The target is a DUF3168 domain-containing protein from Streptomyces, or possibly one domain of it.

Target sequence: MSRITDAMEHLADRIRAGVDRPVTTDPRNVVAPCVLVPPPMLTPGGVACGGHKYRWRILVVGTPGARAELDPLGRLLDDVLEVLEDEGPGWTLAELVAFEPYDAGATEPSMAYQVEIEEYAP

Starting minibinder: SEDEQYWFRKLIELLQYKREVVEGGMEPDEAIEALESIIDSLEELMEEMPDDEFLQDLLERTIENVEFRIERFEEERRRERRQ

Folding the sequences together gives this model.
């Protein structure tokens, strides 16, 4: 199992323990509302750390639709941010973005929150 | 309602365009102009739903995110102009 795959599943498991919606690492399995954990970017962690800097852009994905779908999206975002604050590793930015489903021809685009996370780990 | 659905369609289209500007490798001057246009369009959307405090706050925060992206491109432009 690769370092990246292990990190993705570890982050997904942490979020999954704190939310009541699906959390997936596979964009083919997105069923909104849900959380998607894509692969992180890795860079060297610097001389003091000796490990790696992980930069995550996870997605809190909303259902396509009208005003009523924004309340569930906001609540899911709040739950995700709370997990990251309480259990680690925190978050640096939450930004409303368009979400393009993997099967774009069959599913309408929706809104999502892109949550940026930076952490150092081996 | 059909008016709300059209409004949200317009919002999603603006967010799609923002993504293209931010991620598409556009030159800083062009990106800044596009993002300022996106802010103008977001403000127009706010005027279409003036009584919905949640949507007002949502769009205000989105404008703040766009302004953050403009600042990033302005910094990039300054670096390119230093020699």
């Amino acid at each position: 199992m690769s370092r990246i795959t292990d990190a993705m599943e570890h982050l997904a498991d942490r979020i999954r323990a704190g939310v009541d919606r699906p959390v997936t690492t596979d964009p083919r399995n997105v069923v909104a509302p849900c959380v998607l954990v894509p692969p992180p970017m890795l860079t060297p962690g610097g001389v003091a750390c000796g490990g790696h800097k992980y930069r995550w852009r996870i997605l809190v994905v909303g259902t396509p639709g009208a005003r009523a779908e924004l309340d569930p999206l906001g609540r899911l975002l709040d739950d995700v941010l709370e997990v990251l604050e309480d259990e680690g590793p925190g978050w640096t930015l939450a930004e409303l973005v368009a979400f393009e489903p993997y099967d774009a021809g069959a599913t309408e685009p929706s809104m999502a929150y892109q949550v940026e996370i930076e952490e150092y780990a081996p | 309602s059909e008016d709300e659905q059209y409004w949200f369609r317009k919002l999603i289209e603006l967010l799609q365009y923002k993504r293209e500007v931010v991620e598409g490798g556009m030159e800083p001057d062009e990106a800044i102009e596009a993002l300022e246009s996106i802010i103008d369009s977001l403000e127009e959307l706010m005027e279409e739903m003036p009584d919905d405090e949640f949507l007002q706050d949502l769009l205000e925060r989105t404008i703040e995110n766009v302004e953050f992206r403009i600042e990033r491109f302005e910094e990039e432009r300054r670096r390119e102009r230093r020699q």

All structures and binding effects described here were predicted by computation, not measured.

## Mutant 1: R19H

R19, in the binder's first helix, only grazed target A98 and E100. R19H scored neither above nor below the starting design and was not kept. Histidine found no lasting partner, although binder E23 gained a salt bridge to target R57. The arginine probably had little to lose in this pose.

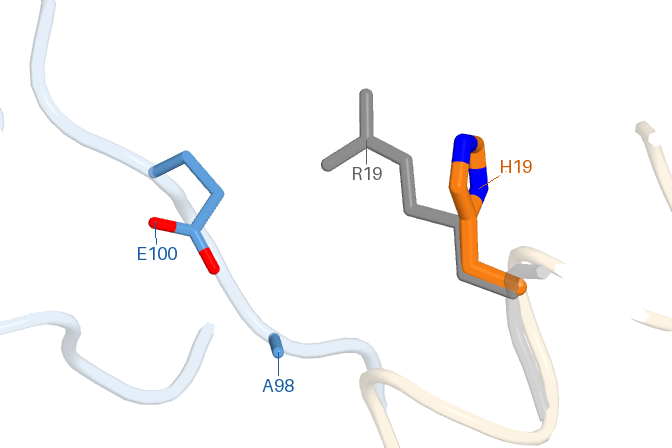
R19H near target A98 and E100, with the old side chain gray, the new one orange and target residues blue. Each close-up shows one of several predicted models, with close polar atoms joined by dashes; the description keeps to bonds found in a majority of the models.

## Mutant 2: F68V

F68, in the binder's third helix, rested against L93 on a target strand. F68V was predicted to improve binding and became the best design so far. Valine still reached that leucine, while binder R72 gained a salt bridge to target E116 and binder I12 lost touch with target S110. The smaller side chain may have let the helix settle closer.

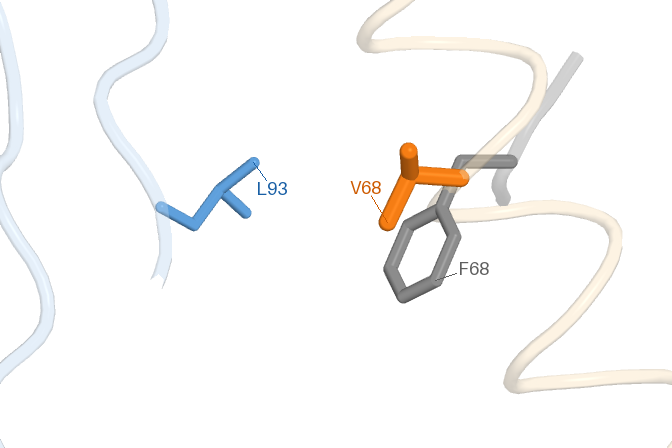
F68V beside target L93.

## Mutant 3: F8Y

F8, in the first helix, lay against target R67, L70 and M111. F8Y was predicted to be harmless but no help, and was set aside. Tyrosine kept target L70 and M111, trading R67 for G65 and A66. The aromatic ring seemed to do the work, with the added hydroxyl merely tolerated.

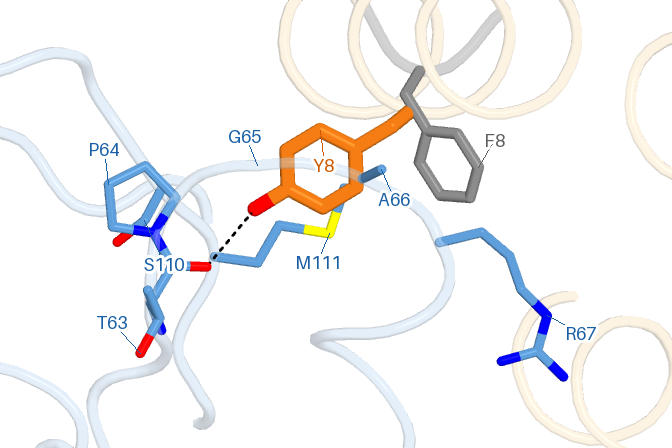
F8Y among target T63, P64, G65, A66, R67, S110 and M111.

## Mutant 4: D52Q

D52, in a binder loop, formed a salt bridge with R67 on a target helix. The predicted effect of D52Q was strongly negative, and the change was dropped. Glutamine made no stable contact, binder V68 left target L93, and binder R72 came near the like-charged target R55. A neutral amide presumably could not replace the carboxylate's attraction to arginine.

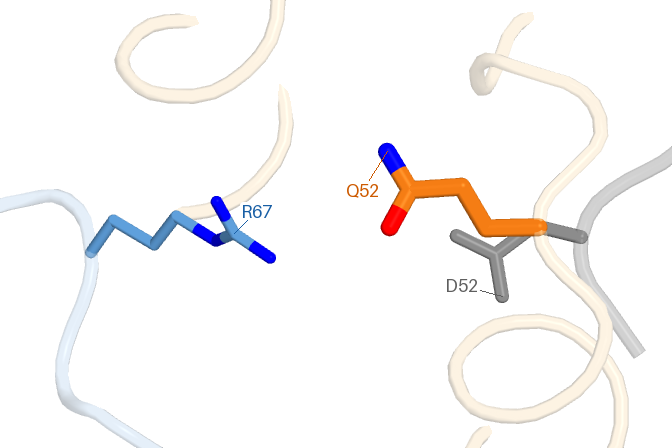
D52Q near target R67.

## Mutant 5: R19Q

In the model of the best design so far, binder R19 formed a salt bridge with target E100. R19Q was predicted to boost binding and was carried forward alongside F68V. Glutamine lay against target V97 and hydrogen-bonded to the backbone of target A98, though binder L15 lost target M111. A short, precisely directed bond to the strand may have been worth more than a flexible, exposed charge pair.

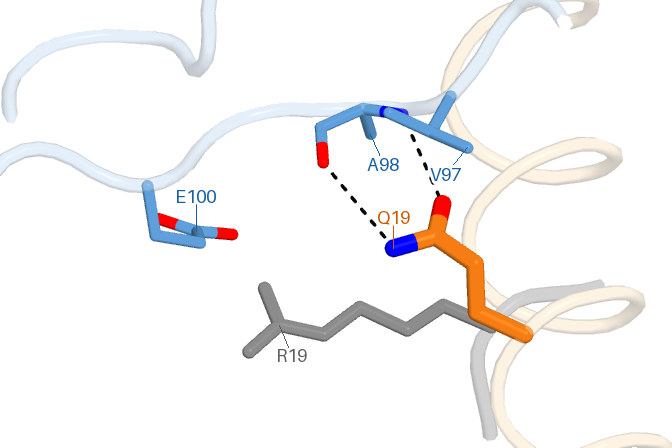
R19Q beside target V97, A98 and E100.

## Mutant 6: L15K

L15, in the first helix, covered the target strand residues L96 and V97. L15K scored far below the best design so far and was discarded. The mutant could not be placed reliably on the target, so its contacts were unknown. Burying a charge against these nonpolar side chains would probably be costly.

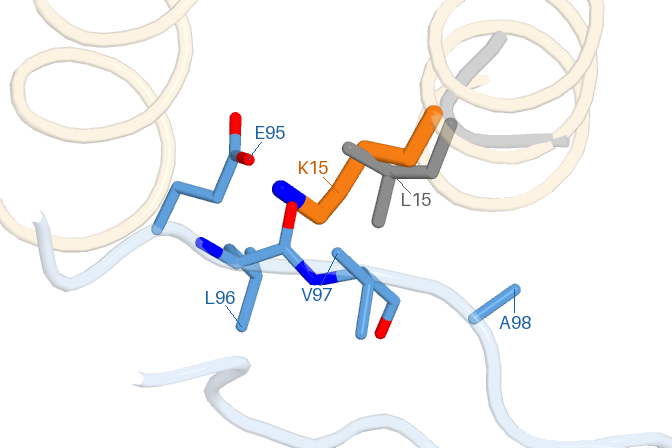
L15K, laid onto the earlier design's pose, with target E95, L96, V97 and A98.

## Mutant 7: I12L

I12, also in the first helix, touched target M111. The predicted effect of I12L was neutral, so isoleucine stayed. Leucine kept that contact and also reached target A98. Either branched hydrocarbon apparently served, and the additional contact brought no evident advantage.

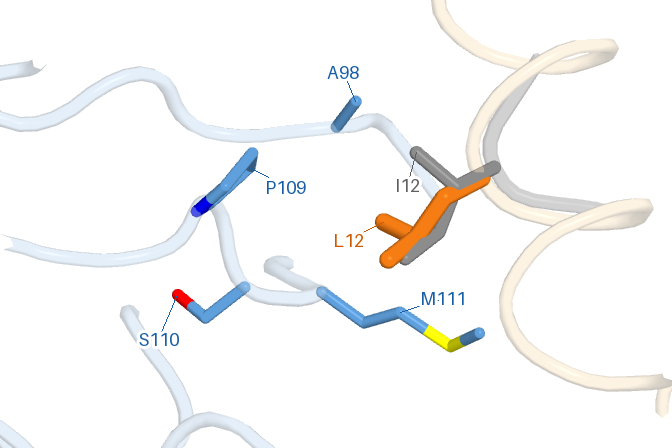
I12L with target A98, P109, S110 and M111.

## Mutant 8: L11F

The neighbouring binder residue, L11, also leaned on target M111. L11F was predicted to impair binding and was not retained. Phenylalanine touched target L96 as well as M111, and binder E4 paired with target R67, but binder L55 and L58 lost target R67 and L96, respectively. The ring may have won its place by displacing its neighbours.

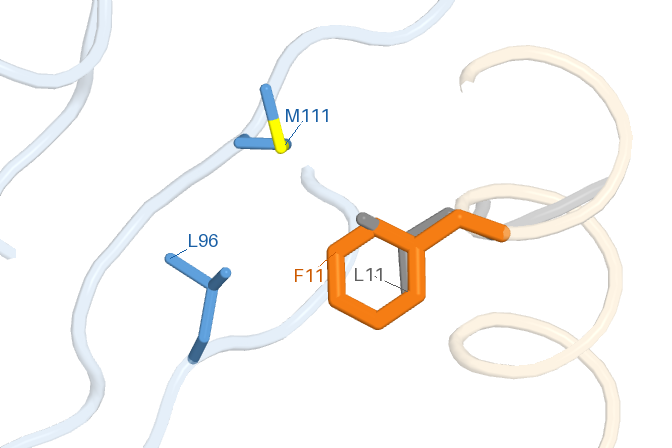
L11F next to target L96 and M111.

## Mutant 9: R69S

R69, in the third helix, formed salt bridges with the target strand residues E95 and E116. R69S was predicted to diminish binding sharply and was rejected. Serine reached neither, and binder K18 lost its hydrogen bond to the backbone of target L96 while binder Q19 left target V97. A long, positive side chain here probably helped hold both helices in position.

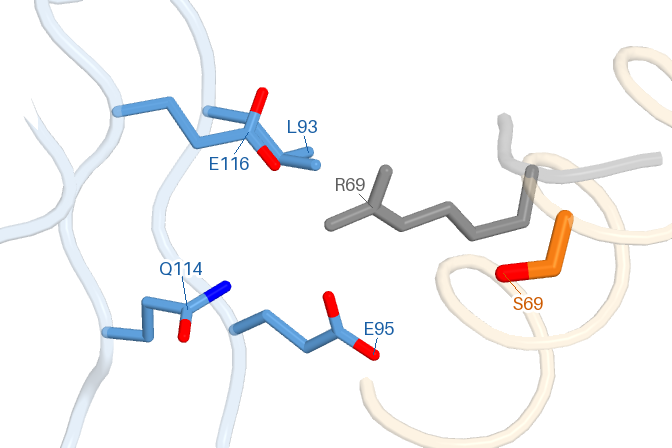
R69S with target L93, E95, Q114 and E116.

## Mutant 10: Q16E

Q16, in the first helix, touched target A98 and hydrogen-bonded to E100 in a target loop. Q16E scored level with the best design so far and was not adopted. Glutamate kept the alanine contact but lost the hydrogen bond, which suggested that this bond contributed little.

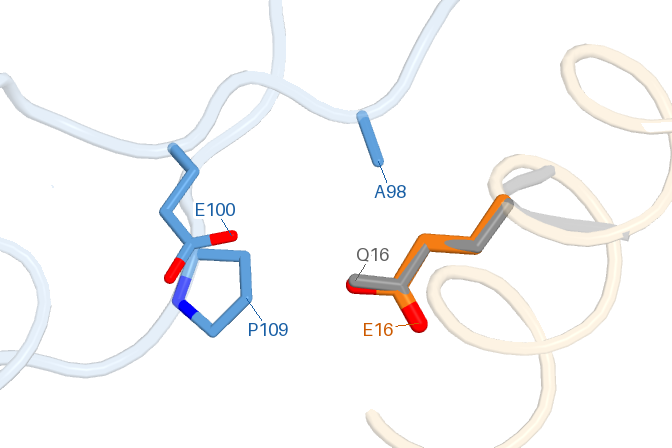
Q16E near target A98, E100 and P109.

## Mutant 11: D52W

Binder D52 lay against target R67 as well as pairing with its charge. D52W was predicted to be harmful, and aspartate stayed. Tryptophan found no persistent partner, binder F8 shifted from target R67 and L70 toward G65, and binder F54 also lost target R67. As with glutamine, the missing negative charge was the likely cause, though the contacts did not explain why tryptophan cost less.

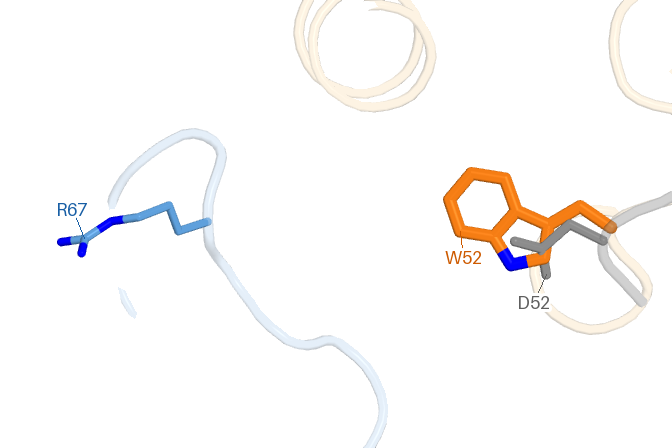
D52W near target R67.

## Mutant 12: Q16K

Q16K replaced the binder glutamine that touched target A98 and hydrogen-bonded to target E100. It was predicted to leave binding about the same and was not kept. Lysine lay along that glutamate and formed a salt bridge with it. Since neutral, negative and positive residues all fared alike, this position was probably exposed enough for water to screen its charge.

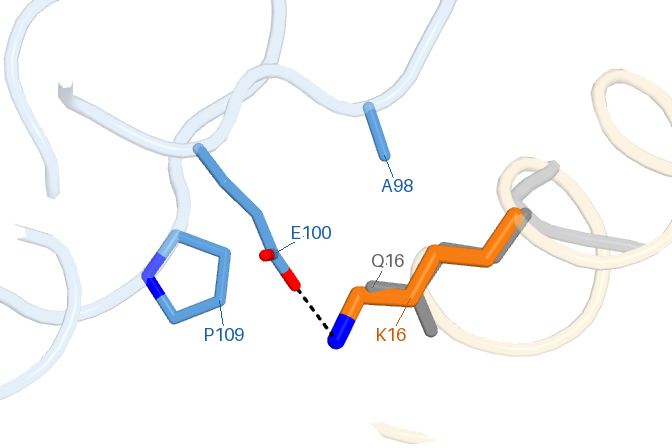
Q16K near target A98, E100 and P109.

## Mutant 13: L15Y

L15Y put an aromatic ring where binder L15 met target L96 and V97. The predicted effect was very negative, and leucine remained. Tyrosine kept both contacts and added target M111. However, binder L11 lost that methionine, binder K18 lost its backbone hydrogen bond, and binder Q19 left target V97. The bulkier side chain may have levered the helix away from the strand.

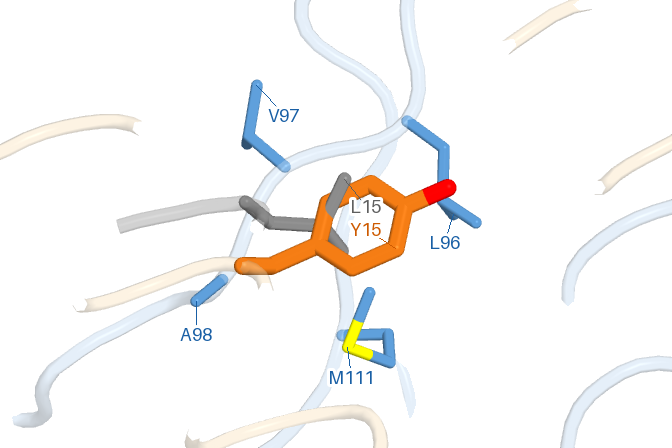
L15Y with target L96, V97, A98 and M111.

## Mutant 14: R9H

R9, in the first helix, had no consistent contact with the target. R9H was predicted to be neither helpful nor harmful and was passed over. Histidine made no lasting contact either, and nearby binder residues rearranged only modestly. The position seemed to lie outside the working interface.

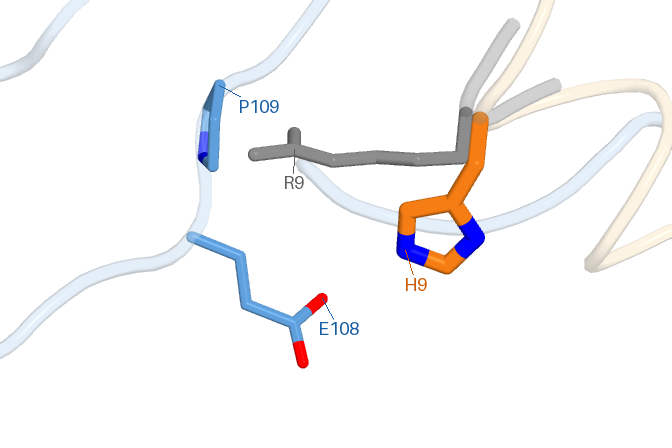
R9H with target E108 and P109.

## Mutant 15: R72M

R72, in the third helix, had paired with target E116 since F68V was adopted. R72M scored below the best design so far and was dropped. Methionine did not engage the target, and binder R69 came close to the like-charged target R57. Methionine is long but uncharged, so the lost salt bridge was the likeliest explanation.

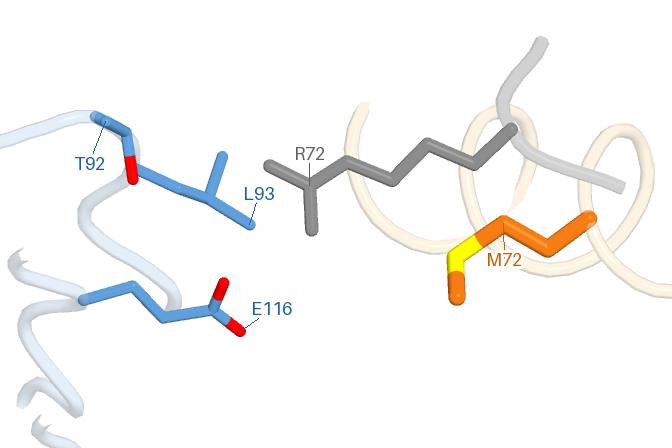
R72M near target T92, L93 and E116.

## Mutant 16: F54Q

F54, early in the third helix, sat against R67, L70 and D71 on the target helix. F54Q was predicted to be helpful and joined F68V and R19Q in the best design so far. Glutamine hydrogen-bonded to target R67 and D71 while still touching L70. Binder E4 gained a salt bridge to target R67 and binder L58 reached target L70, although binder L11 loosened from target M111. An amide both donates and accepts hydrogen bonds, which probably suited this partly charged patch better than a phenyl ring.

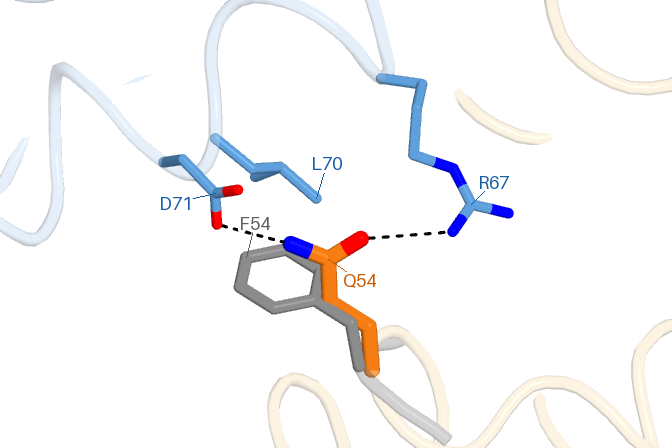
F54Q against target R67, L70 and D71.

## Mutant 17: L11M

Binder L11 now only brushed target L96 and M111. L11M was predicted to diminish binding and was not carried forward. Methionine made firmer contact with target M111, but binder E4 lost its salt bridge and binder F8 lost target R67 and L70. Like phenylalanine, it may have disturbed the surrounding fit, whereas leucine left room for its neighbours.

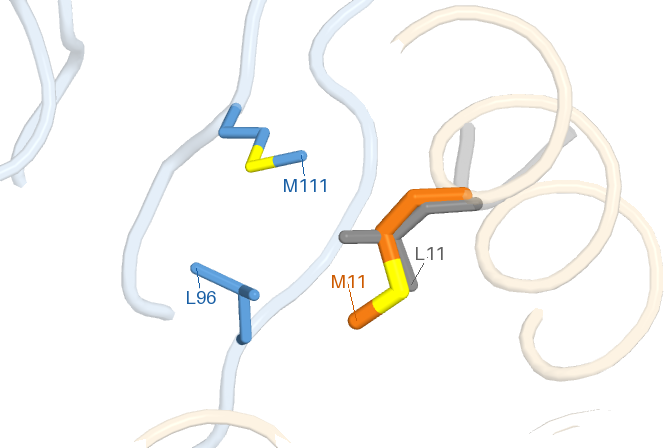
L11M next to target L96 and M111.

## Mutant 18: L15G

At this stage binder L15 spanned target L96, V97 and A98. L15G was predicted to impair binding severely and was discarded. No dependable bound arrangement emerged. Glycine would leave the nonpolar patch uncovered and could destabilize the helix. Together with lysine and tyrosine, it suggested a need for a hydrophobic side chain of about leucine's size.

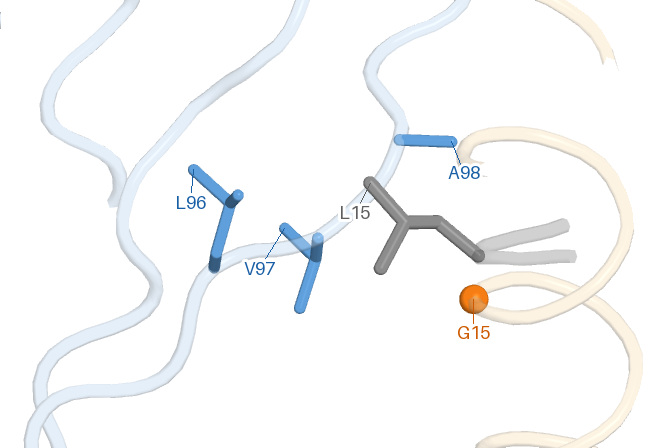
L15G with target L96, V97 and A98.

## Mutant 19: Q19L

Binder Q19 rested on target V97 and A98 and hydrogen-bonded to the backbone of A98. Q19L scored far below the best design so far, so glutamine stayed. The mutant's position on the target was too uncertain to read contacts from. Leucine cannot make that hydrogen bond, but arginine and histidine had lacked it at much smaller cost. A purely nonpolar group may also have shielded the polar backbone from water without offering it a partner.

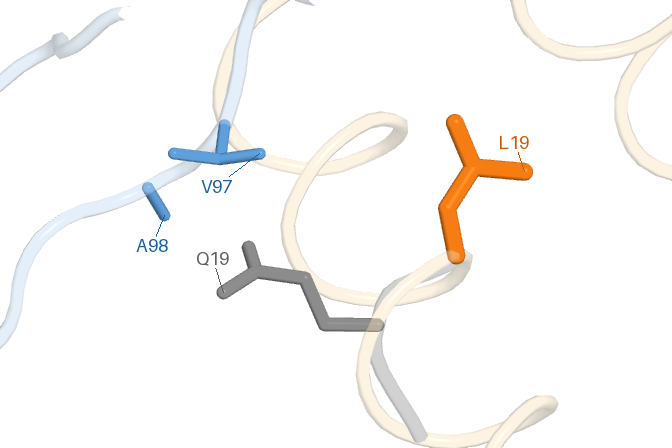
Q19L, laid onto the earlier design's pose, with target V97 and A98.

## The final design

The best design overall carried F68V, R19Q and F54Q. It was predicted to bind far better than the starting design, and its interface was modelled with confidence.

Final sequence: SEDEQYWFRKLIELLQYKQEVVEGGMEPDEAIEALESIIDSLEELMEEMPDDEQLQDLLERTIENVEVRIERFEEERRRERRQ

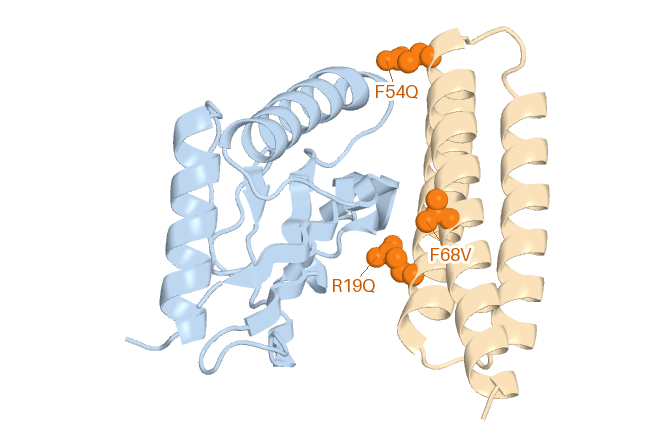
The final complex, with the target pale blue, the binder pale orange and side chains that differ from the start as orange spheres.

## What the predictions favored

The predictions favored a closely fitted hydrophobic centre, with binder L15 over target L96, V97 and A98. Leucine was also preferred at binder position 11, and valine over phenylalanine at 68, facing target L93. Binder position 8 accepted either aromatic ring tested, and 12 either isoleucine or leucine, both positions contacting target M111.

Around that centre, the models favored a negative charge at binder position 52 for target R67, and arginines at 69 and 72 for the acidic patch of target E95 and E116. Glutamine suited position 19, where it bonded to the target backbone, and 54, where it linked target R67 and D71. Binder positions 9 and 16 were indifferent to the changes tried.

The predictions argued against removing the charges at binder positions 52, 69 or 72, placing leucine at 19, crowding 11, or putting charge, extra bulk or a gap at 15. An added contact was no advantage when it came at the expense of its neighbours.